How does an antibody grip a surface that mixes opposite charges with exposed backbone? That was the problem posed by a putative thioesterase from Beggiatoa, where the site consisted largely of loops and strands, with acidic, basic and nonpolar side chains close together.

The target sequence: MTETPKKLLYRYSFPIRWSDMDALGHVNNSRYFTFMEQARIEWLDSLGMKLEGEEGPVLVKAECNYLLPIVYPATITVDTYVGKTGRSSVPFIHEIYDSQQPTKIYAQGHVVMVWVNYHMGKSLPLPDLWRQHFDA

The starting antibody Fv: VH: EVQLQQSGAELARPGASVKLSCKASGYTFTSYLMQWVKQRPGQGLEWIGAINPYLGITRYIQNFKGKATLTADKSSSTAYMQLSSLASEDSAVYYCARDVLISDDDPEIYWGQGTSVTVSS VL: DIVMTQSPASLSMAIGEKVTIRCITSTDVRKYINWYQQKPGEPPKLLISETTKRAPGVPSRFSSSGYGTDFVFTIENMLSEDVADYYCLQDRKLPYTFGGGTKLEIK

A model of the two together, with the target as the first chain:
Amino acid sequence: MTETPKKLLYRYSFPIRWSDMDALGHVNNSRYFTFMEQARIEWLDSLGMKLEGEEGPVLVKAECNYLLPIVYPATITVDTYVGKTGRSSVPFIHEIYDSQQPTKIYAQGHVVMVWVNYHMGKSLPLPDLWRQHFDA
Amino acid sequence: EVQLQQSGAELARPGASVKLSCKASGYTFTSYLMQWVKQRPGQGLEWIGAINPYLGITRYIQNFKGKATLTADKSSSTAYMQLSSLASEDSAVYYCARDVLISDDDPEIYWGQGTSVTVSS
Amino acid sequence: DIVMTQSPASLSMAIGEKVTIRCITSTDVRKYINWYQQKPGEPPKLLISETTKRAPGVPSRFSSSGYGTDFVFTIENMLSEDVADYYCLQDRKLPYTFGGGTKLEIK
């Protein structure tokens, strides 16, 4: 995976729940994607933006590098970055780390979302409203 | 090589219906949007609508709602357009054209050769 | 739906002259205007996408500029082979819409 320039959009922290762990005694790998999704939603909420209407983002790729297990109790921070946007695509990078020990990095995520007409599944150019938050 | 082969010319009476076909080859039919465009003799191009062949979902411009019905047969890689309640203004050449569904690249549109529909009493 | 107003509807030009065609959109489409050429009996051919990007094999005498709602298409040094109908198309939002077209003829 090639590194790309990235811009920090939002930082969101929350305690994990005991129920996030699986029978192996640490947070289930699938929960990391939920953490990253929630972080993106919190960013949108901070802007007062709503995912409504005929067009919007859809997830087309998500991957996660699992570096350290997360064990309850823990408070984690998810940093959300945007990489270089395309005509329709928005790459997000997430870093998940311990809130009290920021050098304890649990995971890195890479997520690509594409702006589409929801009904047709056809990609369309990112609207100016969204693009203005990525360019700075 | 991407190819779109359209059905032959149609001669129809007012009030009848015709069903035009557009057979695709050289690519994965269900991975691309198929759109349809009308052109009356000596007139400009009109976008009619499009179909997502995987889902069977369609979108029409307002003027063609109720006039055109788009369908697709995945097994034969063929898109269809049915025109109903034909009138003289429906006499035109109709094109199918392939558009990509998900892309960051510049538009790459492949066109069929066109099908002539003539409505006469 | 986005309304596209293309002018002029027809244009007669001498060989070597500059052709100018305009396209006005009812809403902001940023740079997402395509220009098509259509010769008699043929399907449309894409010349320019995203206002300024020439398709492969399209000569440099074809160009276009604009942003938002007001766009201009230009042919420098018209040749006889440029006799055709020309259309703008917006692909910013579904449904796509064409301009009314411009018939280009030799004077």
């Amino acid at each position: 995976m090639t590194e790309t320039p990235k811009k920090l959009l939002y930082r969101y922290s929350f305690p994990i729940r005991w129920s996030d762990m699986d029978a192996l005694g640490h947070v289930n790998n699938s929960r990391y994607f939920t953490f990253m999704e929630q972080a993106r939603i919190e960013w949108l909420d901070s802007l007062g933006m709503k995912l409504e209407g005929e067009e919007g983002p859809v997830l087309v790729k998500a991957e996660c590098n699992y570096l350290l297990p997360i064990v309850y109790p823990a408070t984690i921070t998810v940093d959300t970055y945007v990489g270089k946007t395309g005509r329709s695509s928005v790459p997000f990078i997430h870093e998940i780390y311990d809130s009290q020990q920021p050098t304890k990095i649990y995971a890195q995520g890479h997520v690509v979302m594409v702006w589409v007409n929801y009904h047709m599944g056809k990609s369309l150019p990112l609207p100016d409203l969204w693009r203005q938050h990525f360019d700075a | 090589e991407v190819q779109l082969q359209q059905s032959g010319a149609e001669l129809a009476r007012p009030g009848a219906s015709v069903k035009l076909s557009c057979k695709a080859s050289g690519y994965t039919f269900t991975s691309y949007l198929m759109q349809w465009v009308k052109q009356r003799p000596g007139q400009g191009l009109e976008w009619i609508g499009a179909i997502n062949p995987y889902l069977g979902i369609t979108r029409y411009i307002q003027n063609f709602k109720g006039k055109a019905t788009l369908t697709a047969d995945k097994s034969s890689s063929t898109a269809y357009m049915q025109l109903s309640s034909l009138a003289s203004e429906d006499s035109a050449v109709y094109y199918c054209a392939r558009d990509v569904l998900i892309s960051d690249d510049d538009p790459e549109i492949y066109w069929g050769q066109g099908t002539s529909v003539t409505v006469s009493s | 739906d986005i309304v596209m107003t293309q002018s002029p509807a027809s244009l007669s030009m001498a060989i070597g002259e500059k052709v100018t065609i305009r396209c006005i959109t009812s809403t902001d489409v940023r740079k997402y205007i395509n220009w098509y050429q259509q010769k008699p009996g043929e399907p449309p051919k894409l010349l320019i996408s995203e206002t300024t990007k020439r398709a492969p094999g399209v000569p440099s005498r074809f160009s276009s500029s604009g942003y938002g709602t007001d766009f201009v298409f230009t042919i420098e040094n018209m040749l006889s082979e440029d006799v055709a109908d020309y259309y703008c198309l917006q692909d910013r939002k579904l449904p796509y819409t064409f301009g009314g077209g411009t018939k280009l003829e030799i004077k």

All structures and outcomes here came from computation, not from experiment. HC and LC mark the antibody's heavy and light chains, each numbered sequentially, and residues without either label belong to the target. Each trial made a substitution in the template, meaning the best design up to that point.

## Trial 1: LC Arg92Met

The LC Arg92Met variant was predicted to bind about as well as the template, which stayed unchanged. Arginine had formed a salt bridge with target Glu55 and rested against Pro125, whereas methionine only grazed Leu124 and Pro125. Elsewhere, LC Arg30 gained contact with Pro127 and HC Ile102 lost contact with Val114. The salt bridge appeared dispensable.

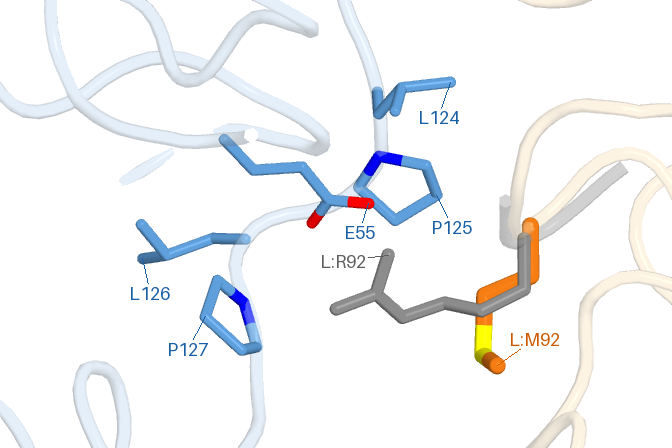
LC Arg92Met near target Glu55 and Pro125, with the old side chain gray, the new one orange and target residues blue. The close-ups each come from a single predicted structure, whose polar contacts are dashed; the text goes by what most predictions agree on, which may be fewer bonds.

## Trial 2: LC Tyr32Arg

Our model suggested that LC Tyr32Arg hindered recognition, so tyrosine stayed. Its ring had lain against target Arg87 and Pro125. The arginine could not be placed reliably, but a second positive charge beside Arg87 was a plausible liability.

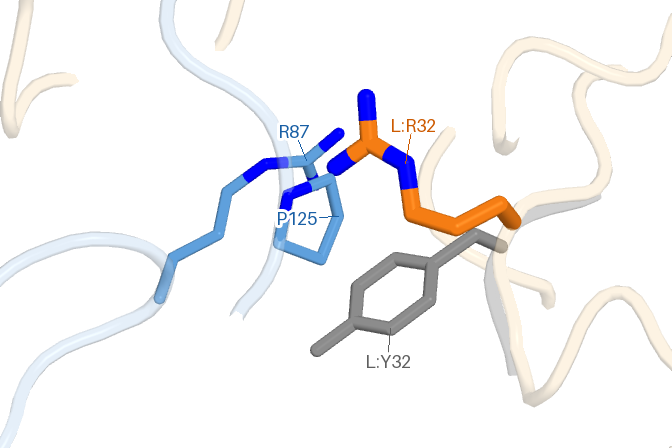
LC Tyr32Arg overlaid on the template's pose, with target Arg87 and Pro125.

## Trial 3: HC Leu101Asp

Predicted binding by the HC Leu101Asp variant trailed far behind the template's, and leucine was retained. Its backbone had hydrogen-bonded to target Ser123. Aspartate could in principle do the same, and with no dependable pose for it, the contacts left the loss unexplained.

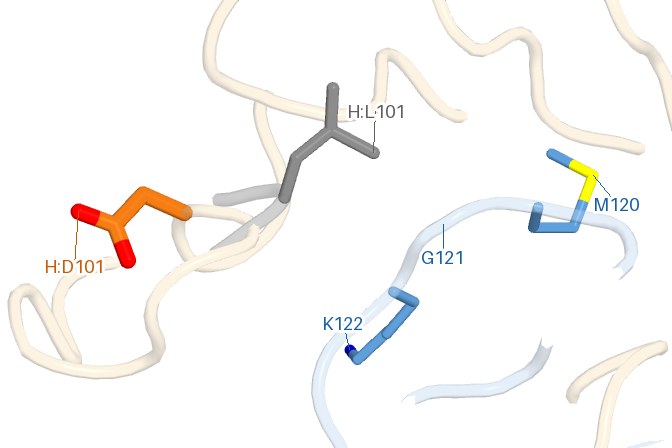
HC Leu101Asp with target Met120, Gly121 and Lys122.

## Trial 4: LC Glu50Asn

The LC Glu50Asn variant was computed to engage the target about as strongly as the template did, and was not adopted. A salt bridge to target Arg87 dwindled to a glancing contact. LC Asp91 also paired with Arg87, which may have cushioned the change.

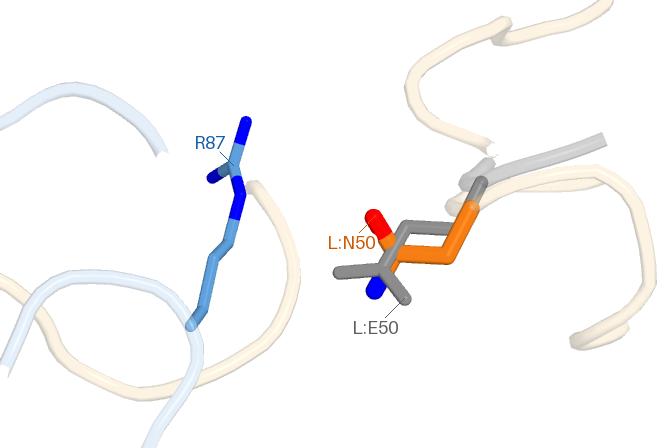
LC Glu50Asn beside target Arg87.

## Trial 5: HC Asp99Glu

The HC Asp99Glu variant was predicted to associate more readily, and became the template. Both acids formed a salt bridge from CDR-H3 to target Lys122, but glutamate also packed against the lysine. Its extra methylene probably allowed a closer fit while preserving the charge pair.

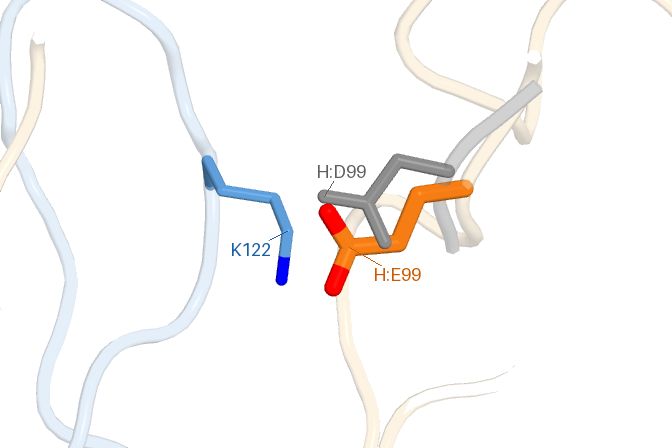
HC Asp99Glu beside target Lys122.

## Trial 6: HC Glu99Ser

The HC Glu99Ser variant bound far worse in the model, so glutamate remained. No trustworthy pose emerged for serine. Being short and neutral, it presumably could replace neither the salt bridge nor the packing with target Lys122.

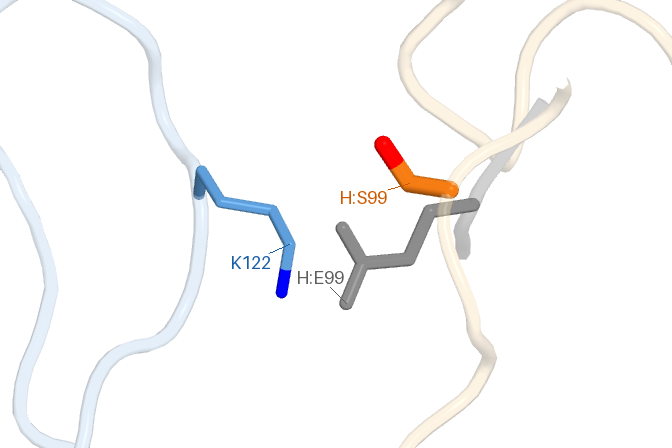
HC Glu99Ser overlaid on the template's pose, with target Lys122.

## Trial 7: HC Ile57Val

Our model suggested that HC Ile57Val enhanced recognition, and it was carried forward. In CDR-H2, isoleucine had leaned on target His119, while valine met both His119 and Met120. The smaller branched side chain may have settled more snugly against this loop.

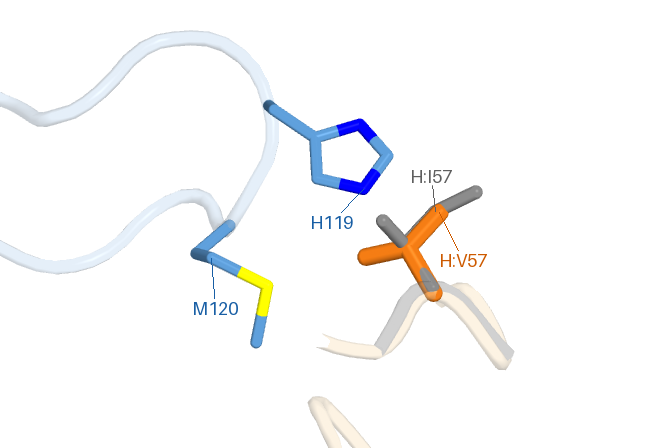
HC Ile57Val with target His119 and Met120.

## Trial 8: LC Arg30Lys

Computed binding by the LC Arg30Lys variant resembled that of the template, which kept its arginine. Lysine preserved the packing and salt bridge with target Asp128. It gave up a hydrogen bond to the Leu126 backbone but also avoided a close approach to positively charged Arg131, so the two effects may have cancelled.

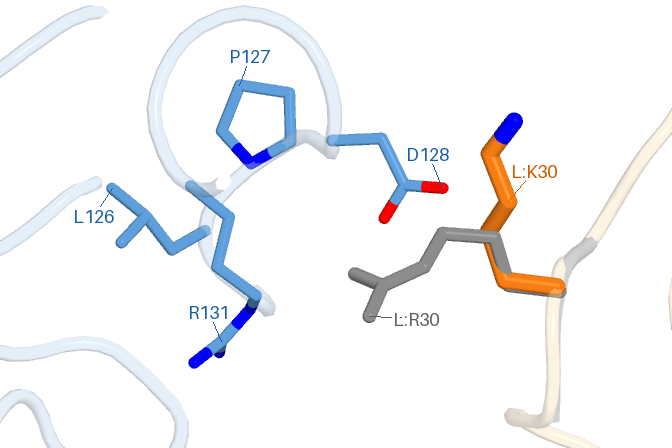
LC Arg30Lys with target Leu126, Pro127, Asp128 and Arg131.

## Trial 9: HC Thr58Asp

The HC Thr58Asp variant was predicted to engage the target about as strongly as the template did, and was set aside. Both residues hydrogen-bonded to target His119 through their own backbone, which likely made the side chain matter little.

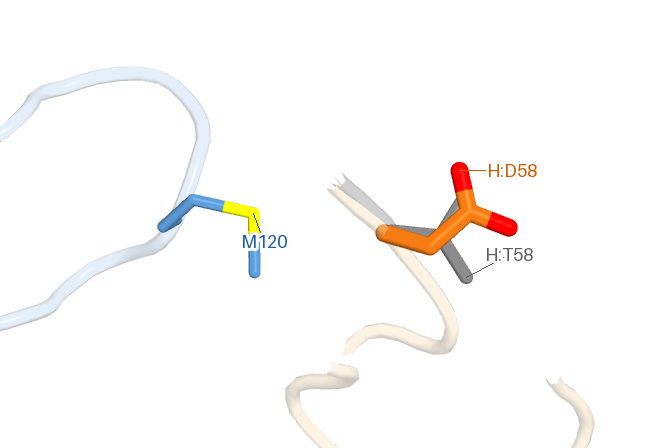
HC Thr58Asp near target Met120.

## Trial 10: HC Leu101Gln

The HC Leu101Gln variant associated less readily in the model and was dropped. In this template, leucine also nestled against target Lys122. Glutamine kept the backbone hydrogen bonds to Ser123 but lost that packing. Together with the aspartate result, this suggested a preference for a nonpolar side chain.

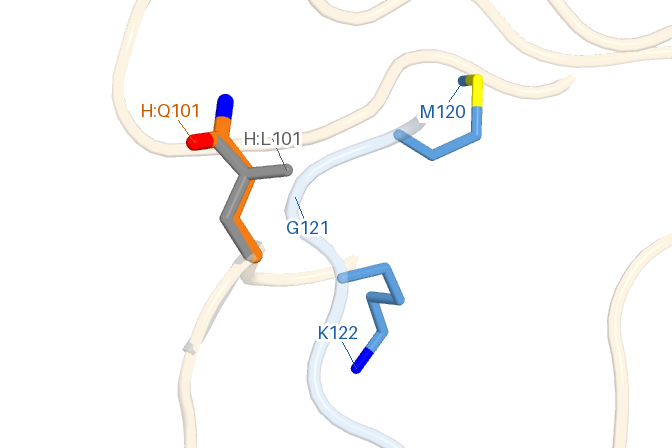
HC Leu101Gln with target Met120, Gly121 and Lys122.

## Trial 11: HC Leu101Asp

HC Leu101Asp, now made in the updated template, was again predicted to bind far worse, and leucine stayed. Where leucine had contacted target Lys122 and Ser123, aspartate's placement was uncertain. A nearby lysine was apparently no guarantee that an acid would suit, perhaps because stripping water from a charge costs even more than stripping it from glutamine's amide.

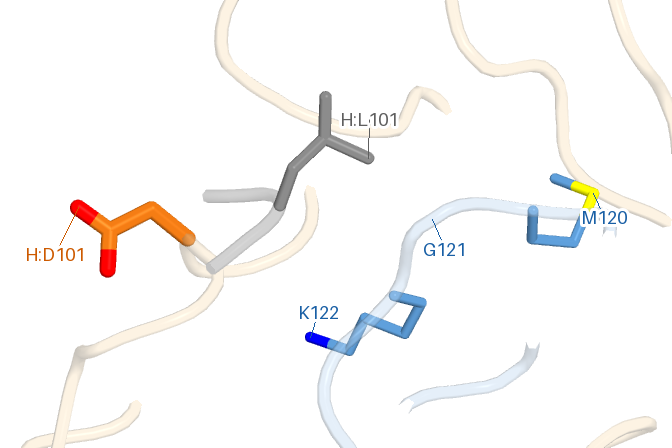
HC Leu101Asp alongside target Met120, Gly121 and Lys122.

## Trial 12: HC Asp106Pro

Our model suggested that HC Asp106Pro enhanced recognition, and it joined the template. Aspartate had made no lasting target contact, and proline only brushed Arg87. Meanwhile, LC Arg92 gained a hydrogen bond to the Pro125 backbone. So little direct contact hardly explained the gain, and proline may have acted indirectly by stiffening CDR-H3.

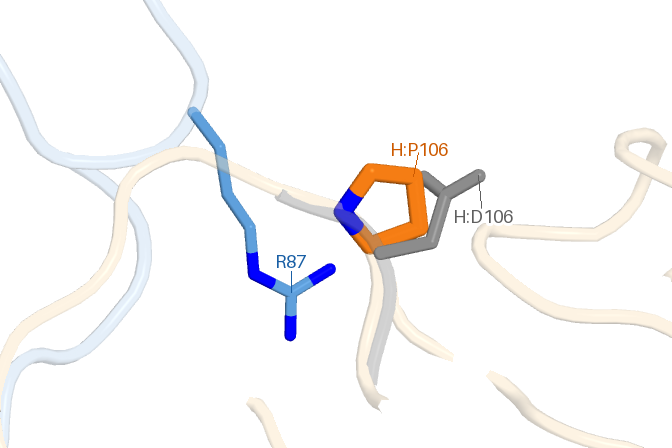
HC Asp106Pro near target Arg87.

## Trial 13: HC Leu33Met

Modelled binding by the HC Leu33Met variant was similar to the template's, so leucine remained. Methionine preserved this CDR-H1 position's packing against target Lys122 and also reached Met120. Either nonpolar side chain seemed adequate, and the added contact brought no clear benefit.

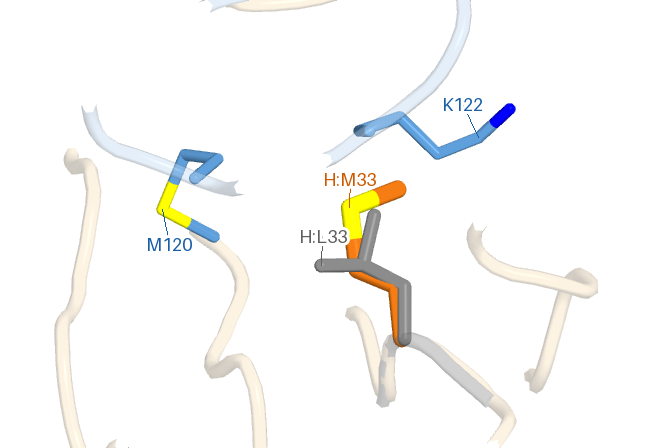
HC Leu33Met with target Met120 and Lys122.

## Trial 14: LC Tyr96Gln

The LC Tyr96Gln variant was computed to engage the target less strongly than the template did, and was discarded. Tyrosine had only skimmed target Lys122 and Leu124, and glutamine made no persistent contact. Elsewhere, LC Arg30 lost its hydrogen bond to the Leu126 backbone and LC Glu50 its packing against Arg87. The aromatic ring may have helped hold the surrounding loops in position.

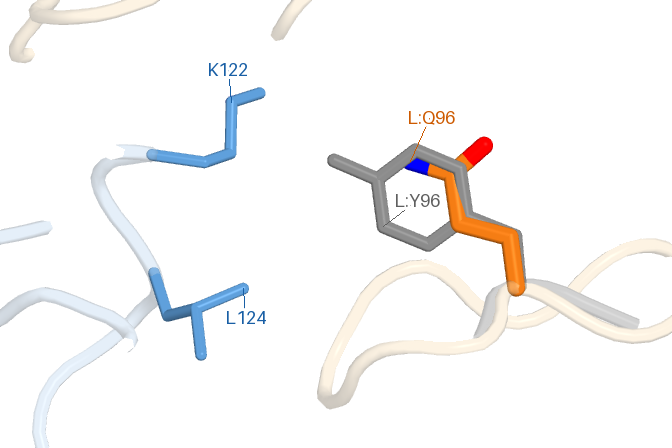
LC Tyr96Gln with target Lys122 and Leu124.

## Trial 15: HC Thr58Ser

The HC Thr58Ser variant was expected to associate about as readily as the template, which stayed unchanged. Its backbone hydrogen bond to target His119 persisted, as it had with aspartate, again pointing to a tolerant position.

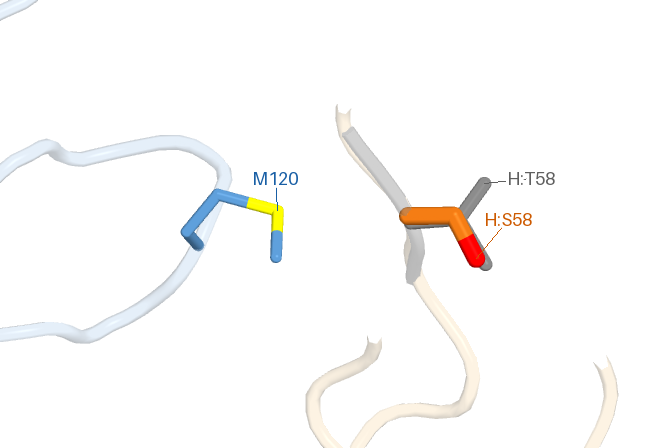
HC Thr58Ser near target Met120.

## The final design

The best design overall carried HC Ile57Val/Asp99Glu/Asp106Pro. It was predicted to bind far better than the starting antibody, with moderate confidence in the modelled interface.

Its sequence: VH: EVQLQQSGAELARPGASVKLSCKASGYTFTSYLMQWVKQRPGQGLEWIGAINPYLGVTRYIQNFKGKATLTADKSSSTAYMQLSSLASEDSAVYYCAREVLISDDPPEIYWGQGTSVTVSS VL: DIVMTQSPASLSMAIGEKVTIRCITSTDVRKYINWYQQKPGEPPKLLISETTKRAPGVPSRFSSSGYGTDFVFTIENMLSEDVADYYCLQDRKLPYTFGGGTKLEIK

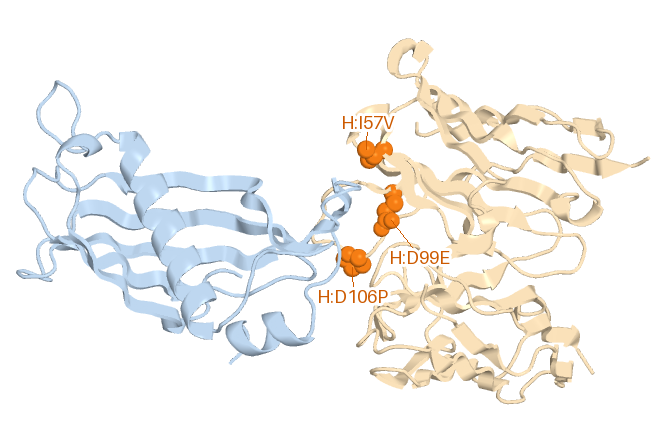
The final complex, with the target pale blue, the antibody pale orange and the HC Ile57Val/Asp99Glu/Asp106Pro side chains as orange spheres.

## What this target wants from a binder

The predictions favored surrounding target Lys122 with both a countercharge and nonpolar packing: glutamate at HC 99, leucine at HC 101, and leucine or methionine at HC 33. They also favored a compact valine at HC 57 against His119 and Met120, and tyrosine at LC 32 against Arg87 and Pro125. Proline at HC 106 and tyrosine at LC 96 were preferred despite little direct contact, possibly as structural supports.

Hydrogen bonds from the CDR-H3 backbone to Lys122 and Ser123 also held the modelled interface together, as did those from HC Asp104 to the backbone of Arg87 through Ser89, although that aspartate was never varied. HC 58 and LC 30 tolerated the substitutions tried, and the salt bridges from LC 50 and LC 92 could each be given up singly.

The predictions weighed most heavily against replacing the acid at HC 99 with a short neutral side chain or introducing an acid at HC 101. They also disfavored glutamine at HC 101 or LC 96, and a positive charge at LC 32 facing Arg87.